# Fitting a minibinder to a SnoaL-like protein

The target was a SnoaL-like domain-containing protein. Its binding site spanned one helix and several neighbouring strands, with a mix of hydrophobic and charged side chains.

Target sequence: MTLEILKIKEELRDLIDAYAYLSDEKKISEVMDLFTPDTTYKVYMGGFLAANVSGTESMEKEFNGHASLVKTYFTMNGQHTVKIDGNTATGVSFSELKMIREVEGKSVITDYSVKYDDKYVCLNGKWLIKERIGYFIMVEERPLSN

Starting binder, 77 residues: MTEEERKRRERRQLRELERALERILEADGDDAVEQAKAVPEAAMDEADTFANRIEMYLLFVRFKAKLREKRARRARQ

Backbone model:
């Protein structure tokens, strides 16, 4: 592995970690800066297509709408495998997401186990997400104590 | 449509979906899970937002848990 490839792998890791961190902080406009303006974003949940959004303007609206329903986001990123080809790359990553919401006056925590299939591009020396597909594989929900 | 009107429509859609799933849960037919799969799929086609589709899927998740619990209780009787 060359130093150049190692640097790109680190930059792509930083990219998906920024997505998680900024999303958990509800800094949605900053999350949009991680994507190409013409990006595509899809979510599958149990085989259902829950999201199919094109462009960062529409994504920002949708992400803000979802954030208004969630009290707390908490994301742990796991494995990240990338394949780099010049100024493009693909990636597979795994994340554990926890979300707290209010349901009938009670706090509820929902756990999601997610696989992401990503396409990345390097534009003007900066790596961005060109396409993200999320597969929400497992969903578990329980009352939150306290 | 105003944002308030859209939110009210979305809440109505979620209540209607929840009621449909409750009817299937009460009936508890051999094909209850298969019947229930079609309900959120149709509702998601009419939904306006990503957030609303996620909430619809969570209703289906809760339905499956309730059905499993109901069937486990019957098996003990």
């Amino acid at each position: 592995m060359t130093l150049e490839i190692l640097k790109i792998k680190e930059e792509l890791r930083d990219l998906i970690d920024a997505y998680a961190y900024l999303s958990d902080e509800k800094k949605i406009s900053e999350v949009m800066d991680l994507f190409t303006p013409d990006t595509t974003y899809k979510v599958y949940m149990g085989g259902f297509l829950a999201a199919n959004v094109s462009g960062t303007e529409s994504m920002e609206k949708e992400f803000n709408g979802h954030a208004s329903l969630v009290k707390t986001y908490f994301t742990m990123n796991g494995q990240h495998t990338v394949k780099i080809d010049g100024n493009t790359a693909t990636g597979v990553s795994f994340s554990e997401l926890k979300m707290i919401r209010e349901v009938e006056g009670k706090s509820v925590i929902t756990d999601y186990s997610v696989k992401y299939d990503d396409k990345y591009v390097c534009l003007n020396g900066k790596w961005l997400i060109k396409e993200r597909i999320g597969y929400f594989i497992m969903v578990e929900e329980r009352p939150l104590s306290n | 449509m105003t944002e308030e009107e859209r939110k009210r429509r979305e809440r109505r859609q979620l209540r209607e979906l929840e009621r449909a799933l409750e009817r299937i849960l009460e009936a508890d037919g051999d094909d209850a899970v298969e019947q229930a799969k079609a309900v959120p799929e149709a509702a998601m086609d009419e939904a306006d937002t990503f957030a609303n589709r996620i909430e619809m899927y969570l209703l289906f998740v809760r339905f499956k848990a309730k059905l499993r619990e109901k069937r486990a209780r019957r098996a003990r009787q």

The binder's third helix lay against target residues E62, F63 and H66 and reached across to M45, R101, V139 and E141, while its second helix met target F48. Each variant below changed one binder residue in the running best. All structures and outcomes are computed predictions, and none was measured in the lab.

## 1. L58→W

Binder L58, in helix 3, rested against target R101. With tryptophan there, the variant was predicted to underperform the running best. W58 reached target T110, Y112, V139, E140 and E141 and formed a hydrogen bond to Y112. These added contacts did not explain the loss, though the bulky ring may have been awkward to accommodate.

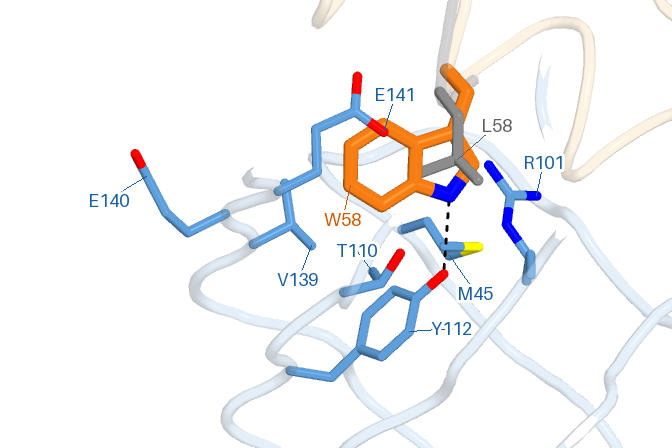
L58→W, with the old side chain gray, the new one orange and target residues, including R101, Y112 and V139, blue. Only one of the repeated predictions is pictured each time, with dashes for its possible hydrogen bonds; a bond that most other predictions lack is treated as absent in the text.

## 2. K37→I

K37, in binder helix 2, only grazed target F48. With isoleucine, the modelled interface was about as good as the running best's. I37 settled against F48 and binder I54 gained contact with target H66, but the extra packing apparently added little.

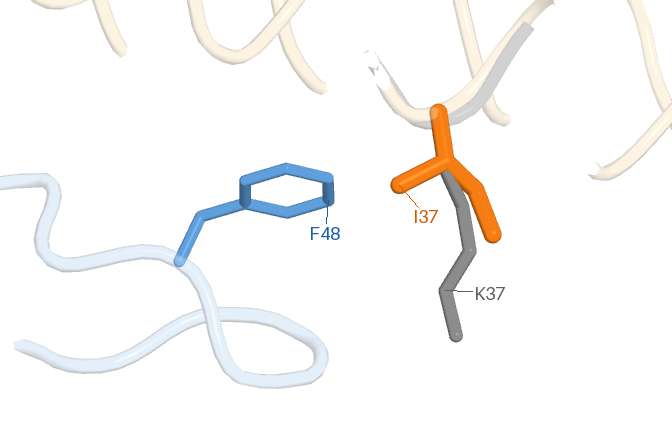
K37→I beside target F48.

## 3. A51→L

The binder's A51, in helix 3, sat against target H66. With leucine, the binder was predicted to bind far less tightly. No reliable bound arrangement emerged, leaving no contacts to interpret. Possibly a space suited to a methyl group could not hold leucine.

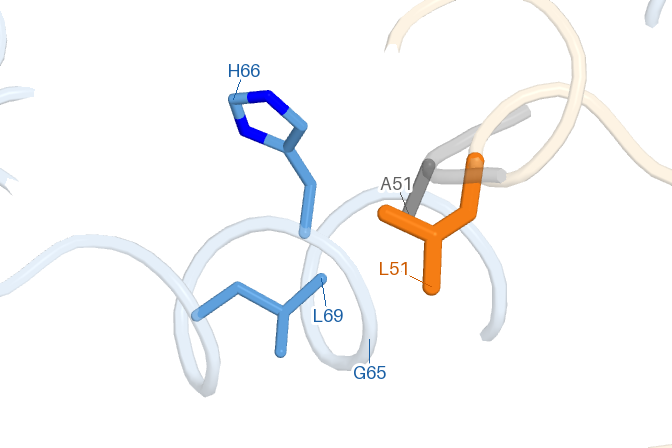
Binder A51→L with target G65, H66 and L69.

## 4. V61→Y

Farther along helix 3, binder V61 touched target V139. The computed outcome of substituting tyrosine was no real change in binding. Y61 kept the same partner, and binder P40 picked up target F48. The larger ring seemingly found little more to grip.

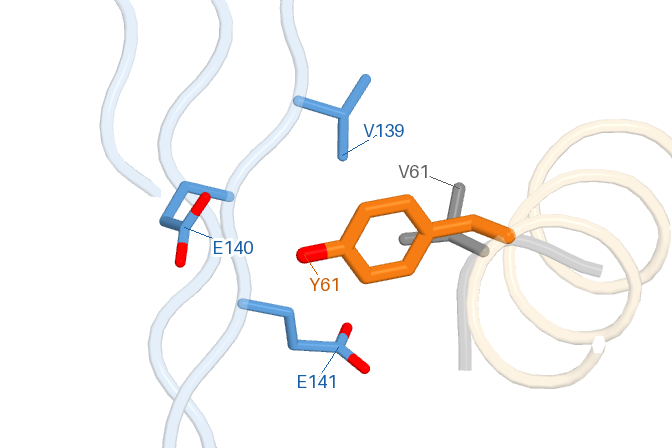
V61→Y near target V139, E140 and E141.

## 5. V61→L

The same valine, target V139's partner, became leucine. This variant was predicted to match the running best. L61 still met V139, while binder P40 gained target F48 and binder F50 lost target F63. Position 61 appeared tolerant of different sizes.

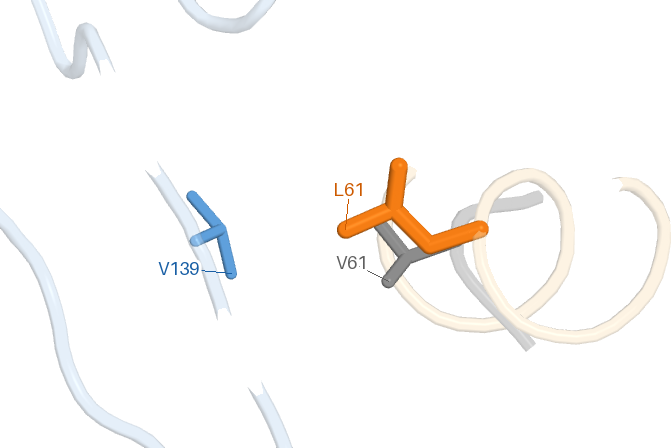
V61→L beside target V139.

## 6. T49→S

T49, in the binder loop before helix 3, brushed target E62. With serine, the predicted interface was roughly equal to the running best's. S49 stayed peripheral, and binder P40 met target F48. Binder R6 formed a salt bridge with E62 but also approached the target's positive K61, effects that may have cancelled.

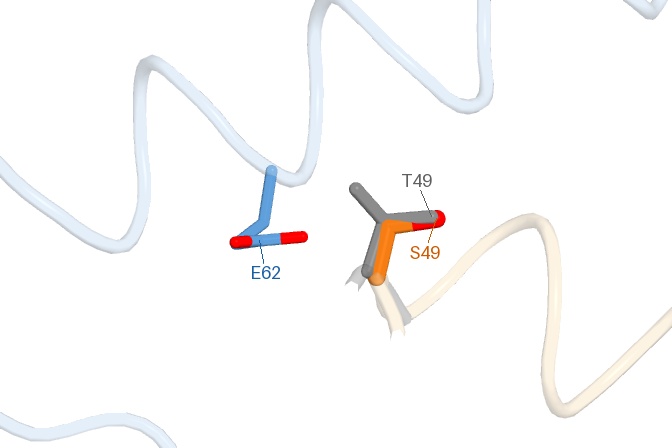
T49→S near target E62.

## 7. R53→I

Binder R53, in helix 3, leaned on target A50. With isoleucine, the binder was expected to bind about as tightly. I53 retained that contact, suggesting that a hydrocarbon surface was enough and the positive charge was dispensable.

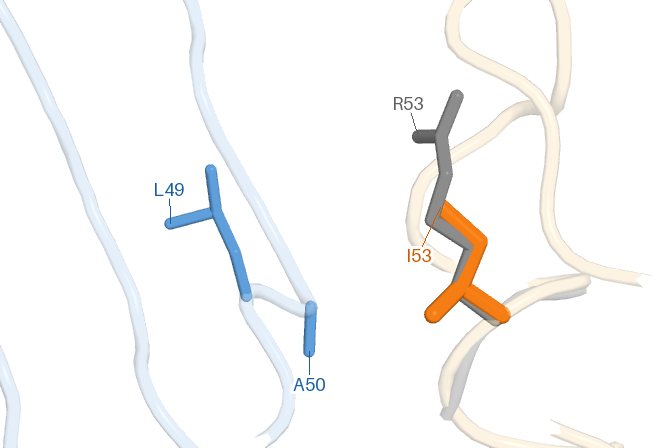
R53→I alongside target L49 and A50.

## 8. F50→M

Binder F50, at the start of helix 3, contacted target Y41, V43, A51, E62 and F63, with a backbone hydrogen bond to E62. The predicted outcome of substituting methionine was a gain in binding, and this variant replaced the starting design as the running best.

M50 gave up Y41 and V43, added target H66 and kept the rest, including the hydrogen bond. Methionine is hydrophobic but flexible, so it may have fitted against the target helix more comfortably than a rigid ring.

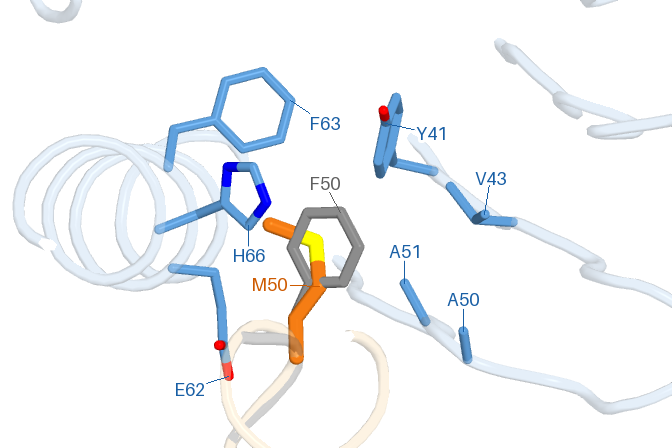
F50→M among target Y41, V43, A51, E62, F63 and H66.

## 9. P40→Y

In the running best, now carrying M50, P40 of helix 2 lay against target F48. The tyrosine variant was predicted to perform about equally. Y40 hardly reached F48, and binder Y57 lost its contact with that residue, so the added ring evidently did not stack there.

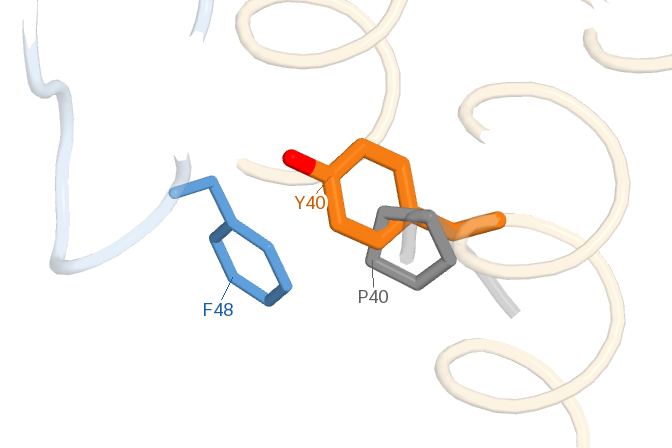
P40→Y beside target F48.

## 10. P40→L

Leucine next replaced the same proline against target F48. The modelled interface was better than that of the running best, and L40 was carried forward with M50.

L40 held on to F48, binder K37 joined it there, and binder M44 reached target A50. A close approach between two negative residues, binder E18 and target E104, also disappeared. Leucine suits a helix better than proline and, unlike tyrosine, maintained contact with F48, a combination that may explain the gain.

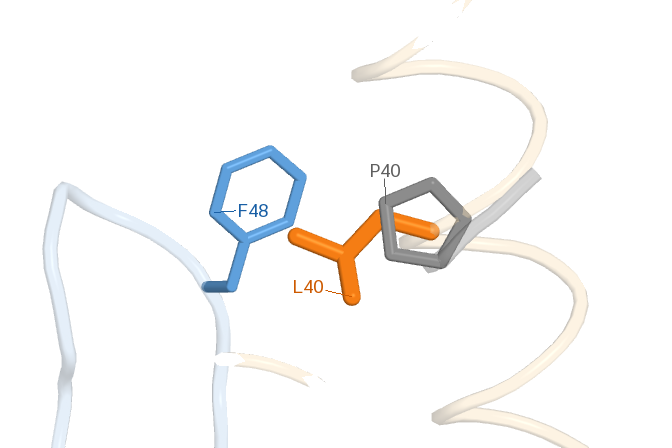
P40→L beside target F48.

## 11. Y57→D

Binder Y57, in helix 3, spanned target M45, G46, F48 and V139. With aspartate, the binder was predicted to bind less tightly. D57 retained only M45, and binder M44 lost target A50. A short, charged side chain was probably poor cover for this hydrophobic patch.

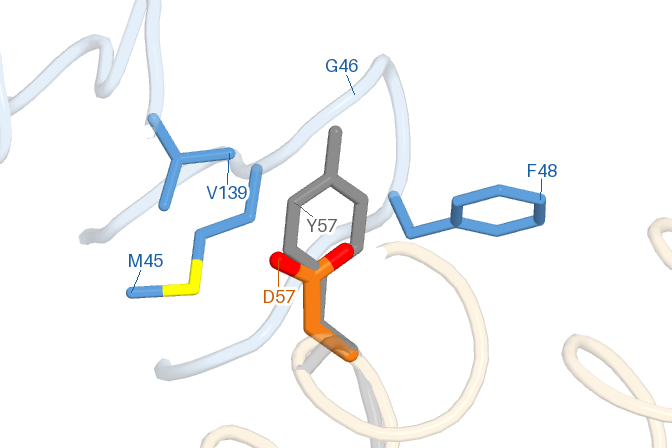
Y57→D with target M45, G46, F48 and V139.

## 12. Y57→F

Phenylalanine replaced the tyrosine covering that patch, removing only its hydroxyl. The computed outcome was essentially unchanged binding. F57 kept all the same partners, although binder E18 again approached target E104. Together with the aspartate result, this pointed to the ring as the useful part.

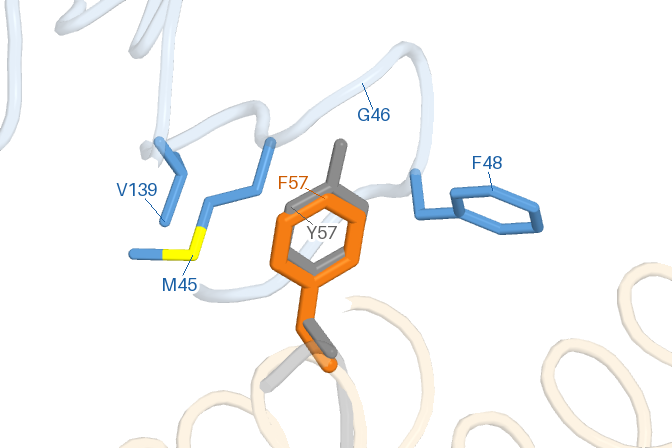
Y57→F with target M45, G46, F48 and V139.

## 13. T49→N

Binder loop residue T49, still in glancing contact with target E62, became asparagine. The variant was predicted to stand level with the running best. Like serine, N49 scarcely engaged E62, presumably because the position lay at the rim of the interface.

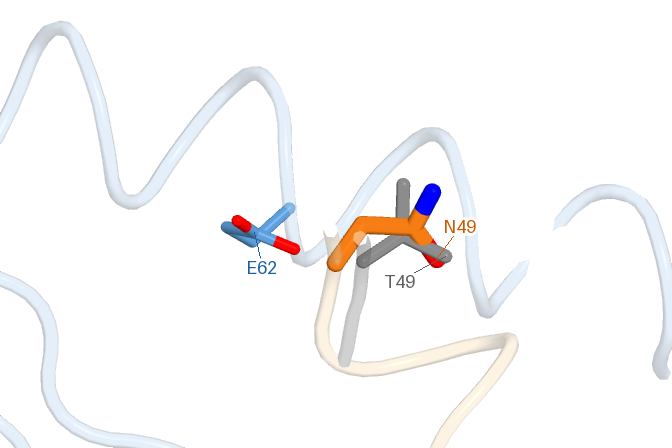
T49→N near target E62.

## 14. M44→I

M44, in binder helix 2, touched target F48 and A50. With isoleucine, the computed interface was comparable to the running best's. I44 kept F48 but lost A50, suggesting that methionine's longer reach contributed little.

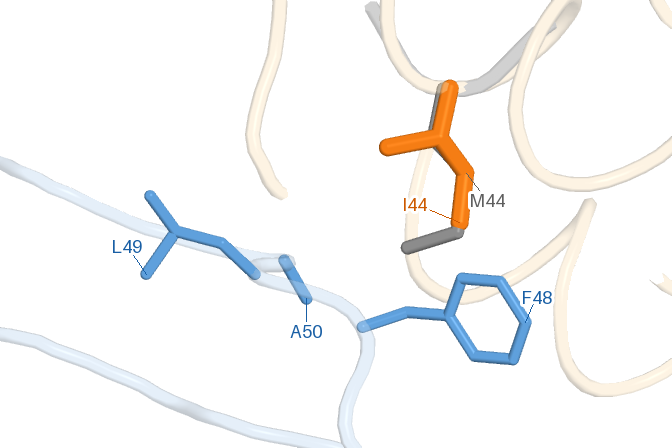
M44→I alongside target F48, L49 and A50.

## 15. E22→D

Binder E22, in helix 1, had no lasting contact with the target. With aspartate, the binder was expected to bind about as tightly as before. D22 also stayed clear, so shortening the side chain probably left the interface undisturbed.

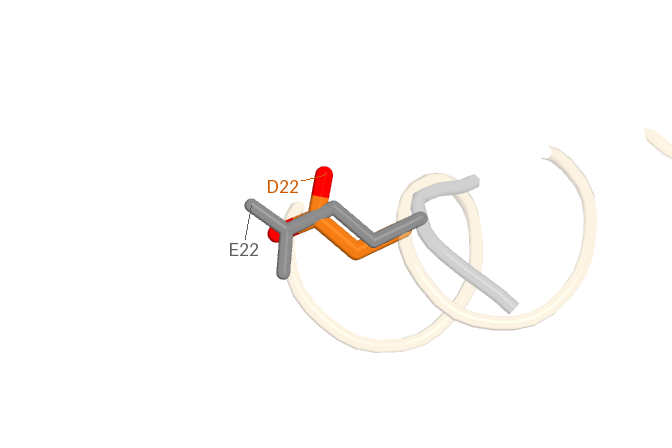
E22→D, with no target residue near enough to draw.

## 16. K37→V

In the running best, K37 of helix 2 now rested on target F48. The predicted outcome of substituting valine was no appreciable change in binding. V37 preserved that contact, which may have been sufficient, even though binder M44 lost target A50 and like charges drew together: binder E18 with target E104, and binder R62 with target R101.

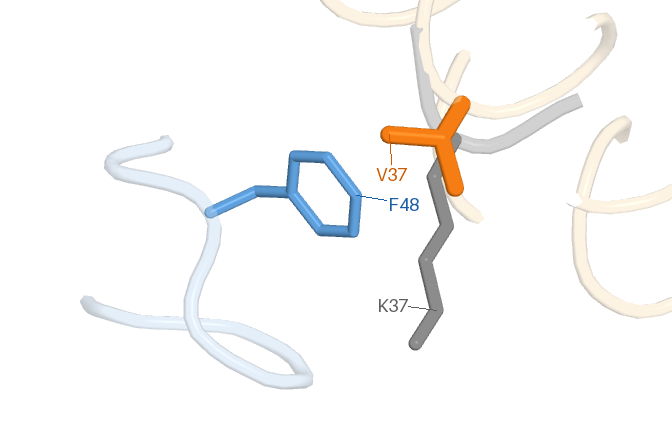
K37→V beside target F48.

## The best design

The overall best carried P40→L/F50→M. It was predicted to be far better than the starting design, and its interface was modelled with confidence.

Final sequence: MTEEERKRRERRQLRELERALERILEADGDDAVEQAKAVLEAAMDEADTMANRIEMYLLFVRFKAKLREKRARRARQ

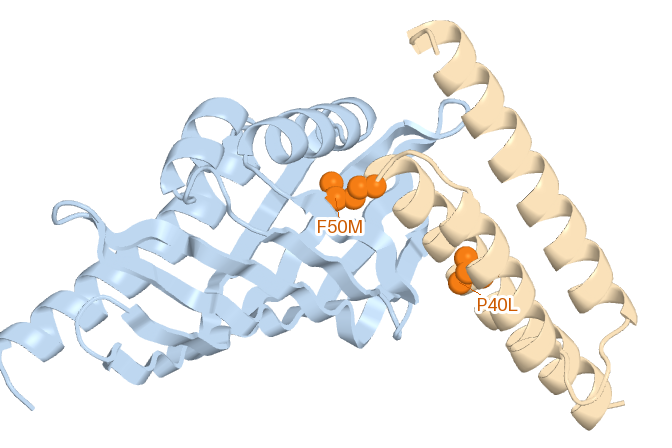
The whole final complex, with the target pale blue, the binder pale orange and the side chains from P40→L/F50→M as orange spheres.

## What this target wants from a binder

Against the target helix, the predictions favor a flexible hydrophobic side chain at binder position 50, where methionine beat phenylalanine, and a small one at 51, facing target H66. Over the strands, they favor an aromatic ring at binder position 57, either tyrosine or phenylalanine. Around target F48, they favor leucine at binder position 40, supported by packing from 37, 41 and 44.

The best model also paired binder E55 with target R101 and binder R62 with target E141 in salt bridges, and placed binder I54 against target M45 and H66, though no variant tested those binder positions. Positions 22, 37, 44, 49, 53 and 61 tolerated the substitutions tried without benefiting.

The predictions argue most strongly against leucine at binder position 51, and also against aspartate at 57 and tryptophan at 58. They appear to reward a side chain's fit to its patch more than the number of target residues it touches.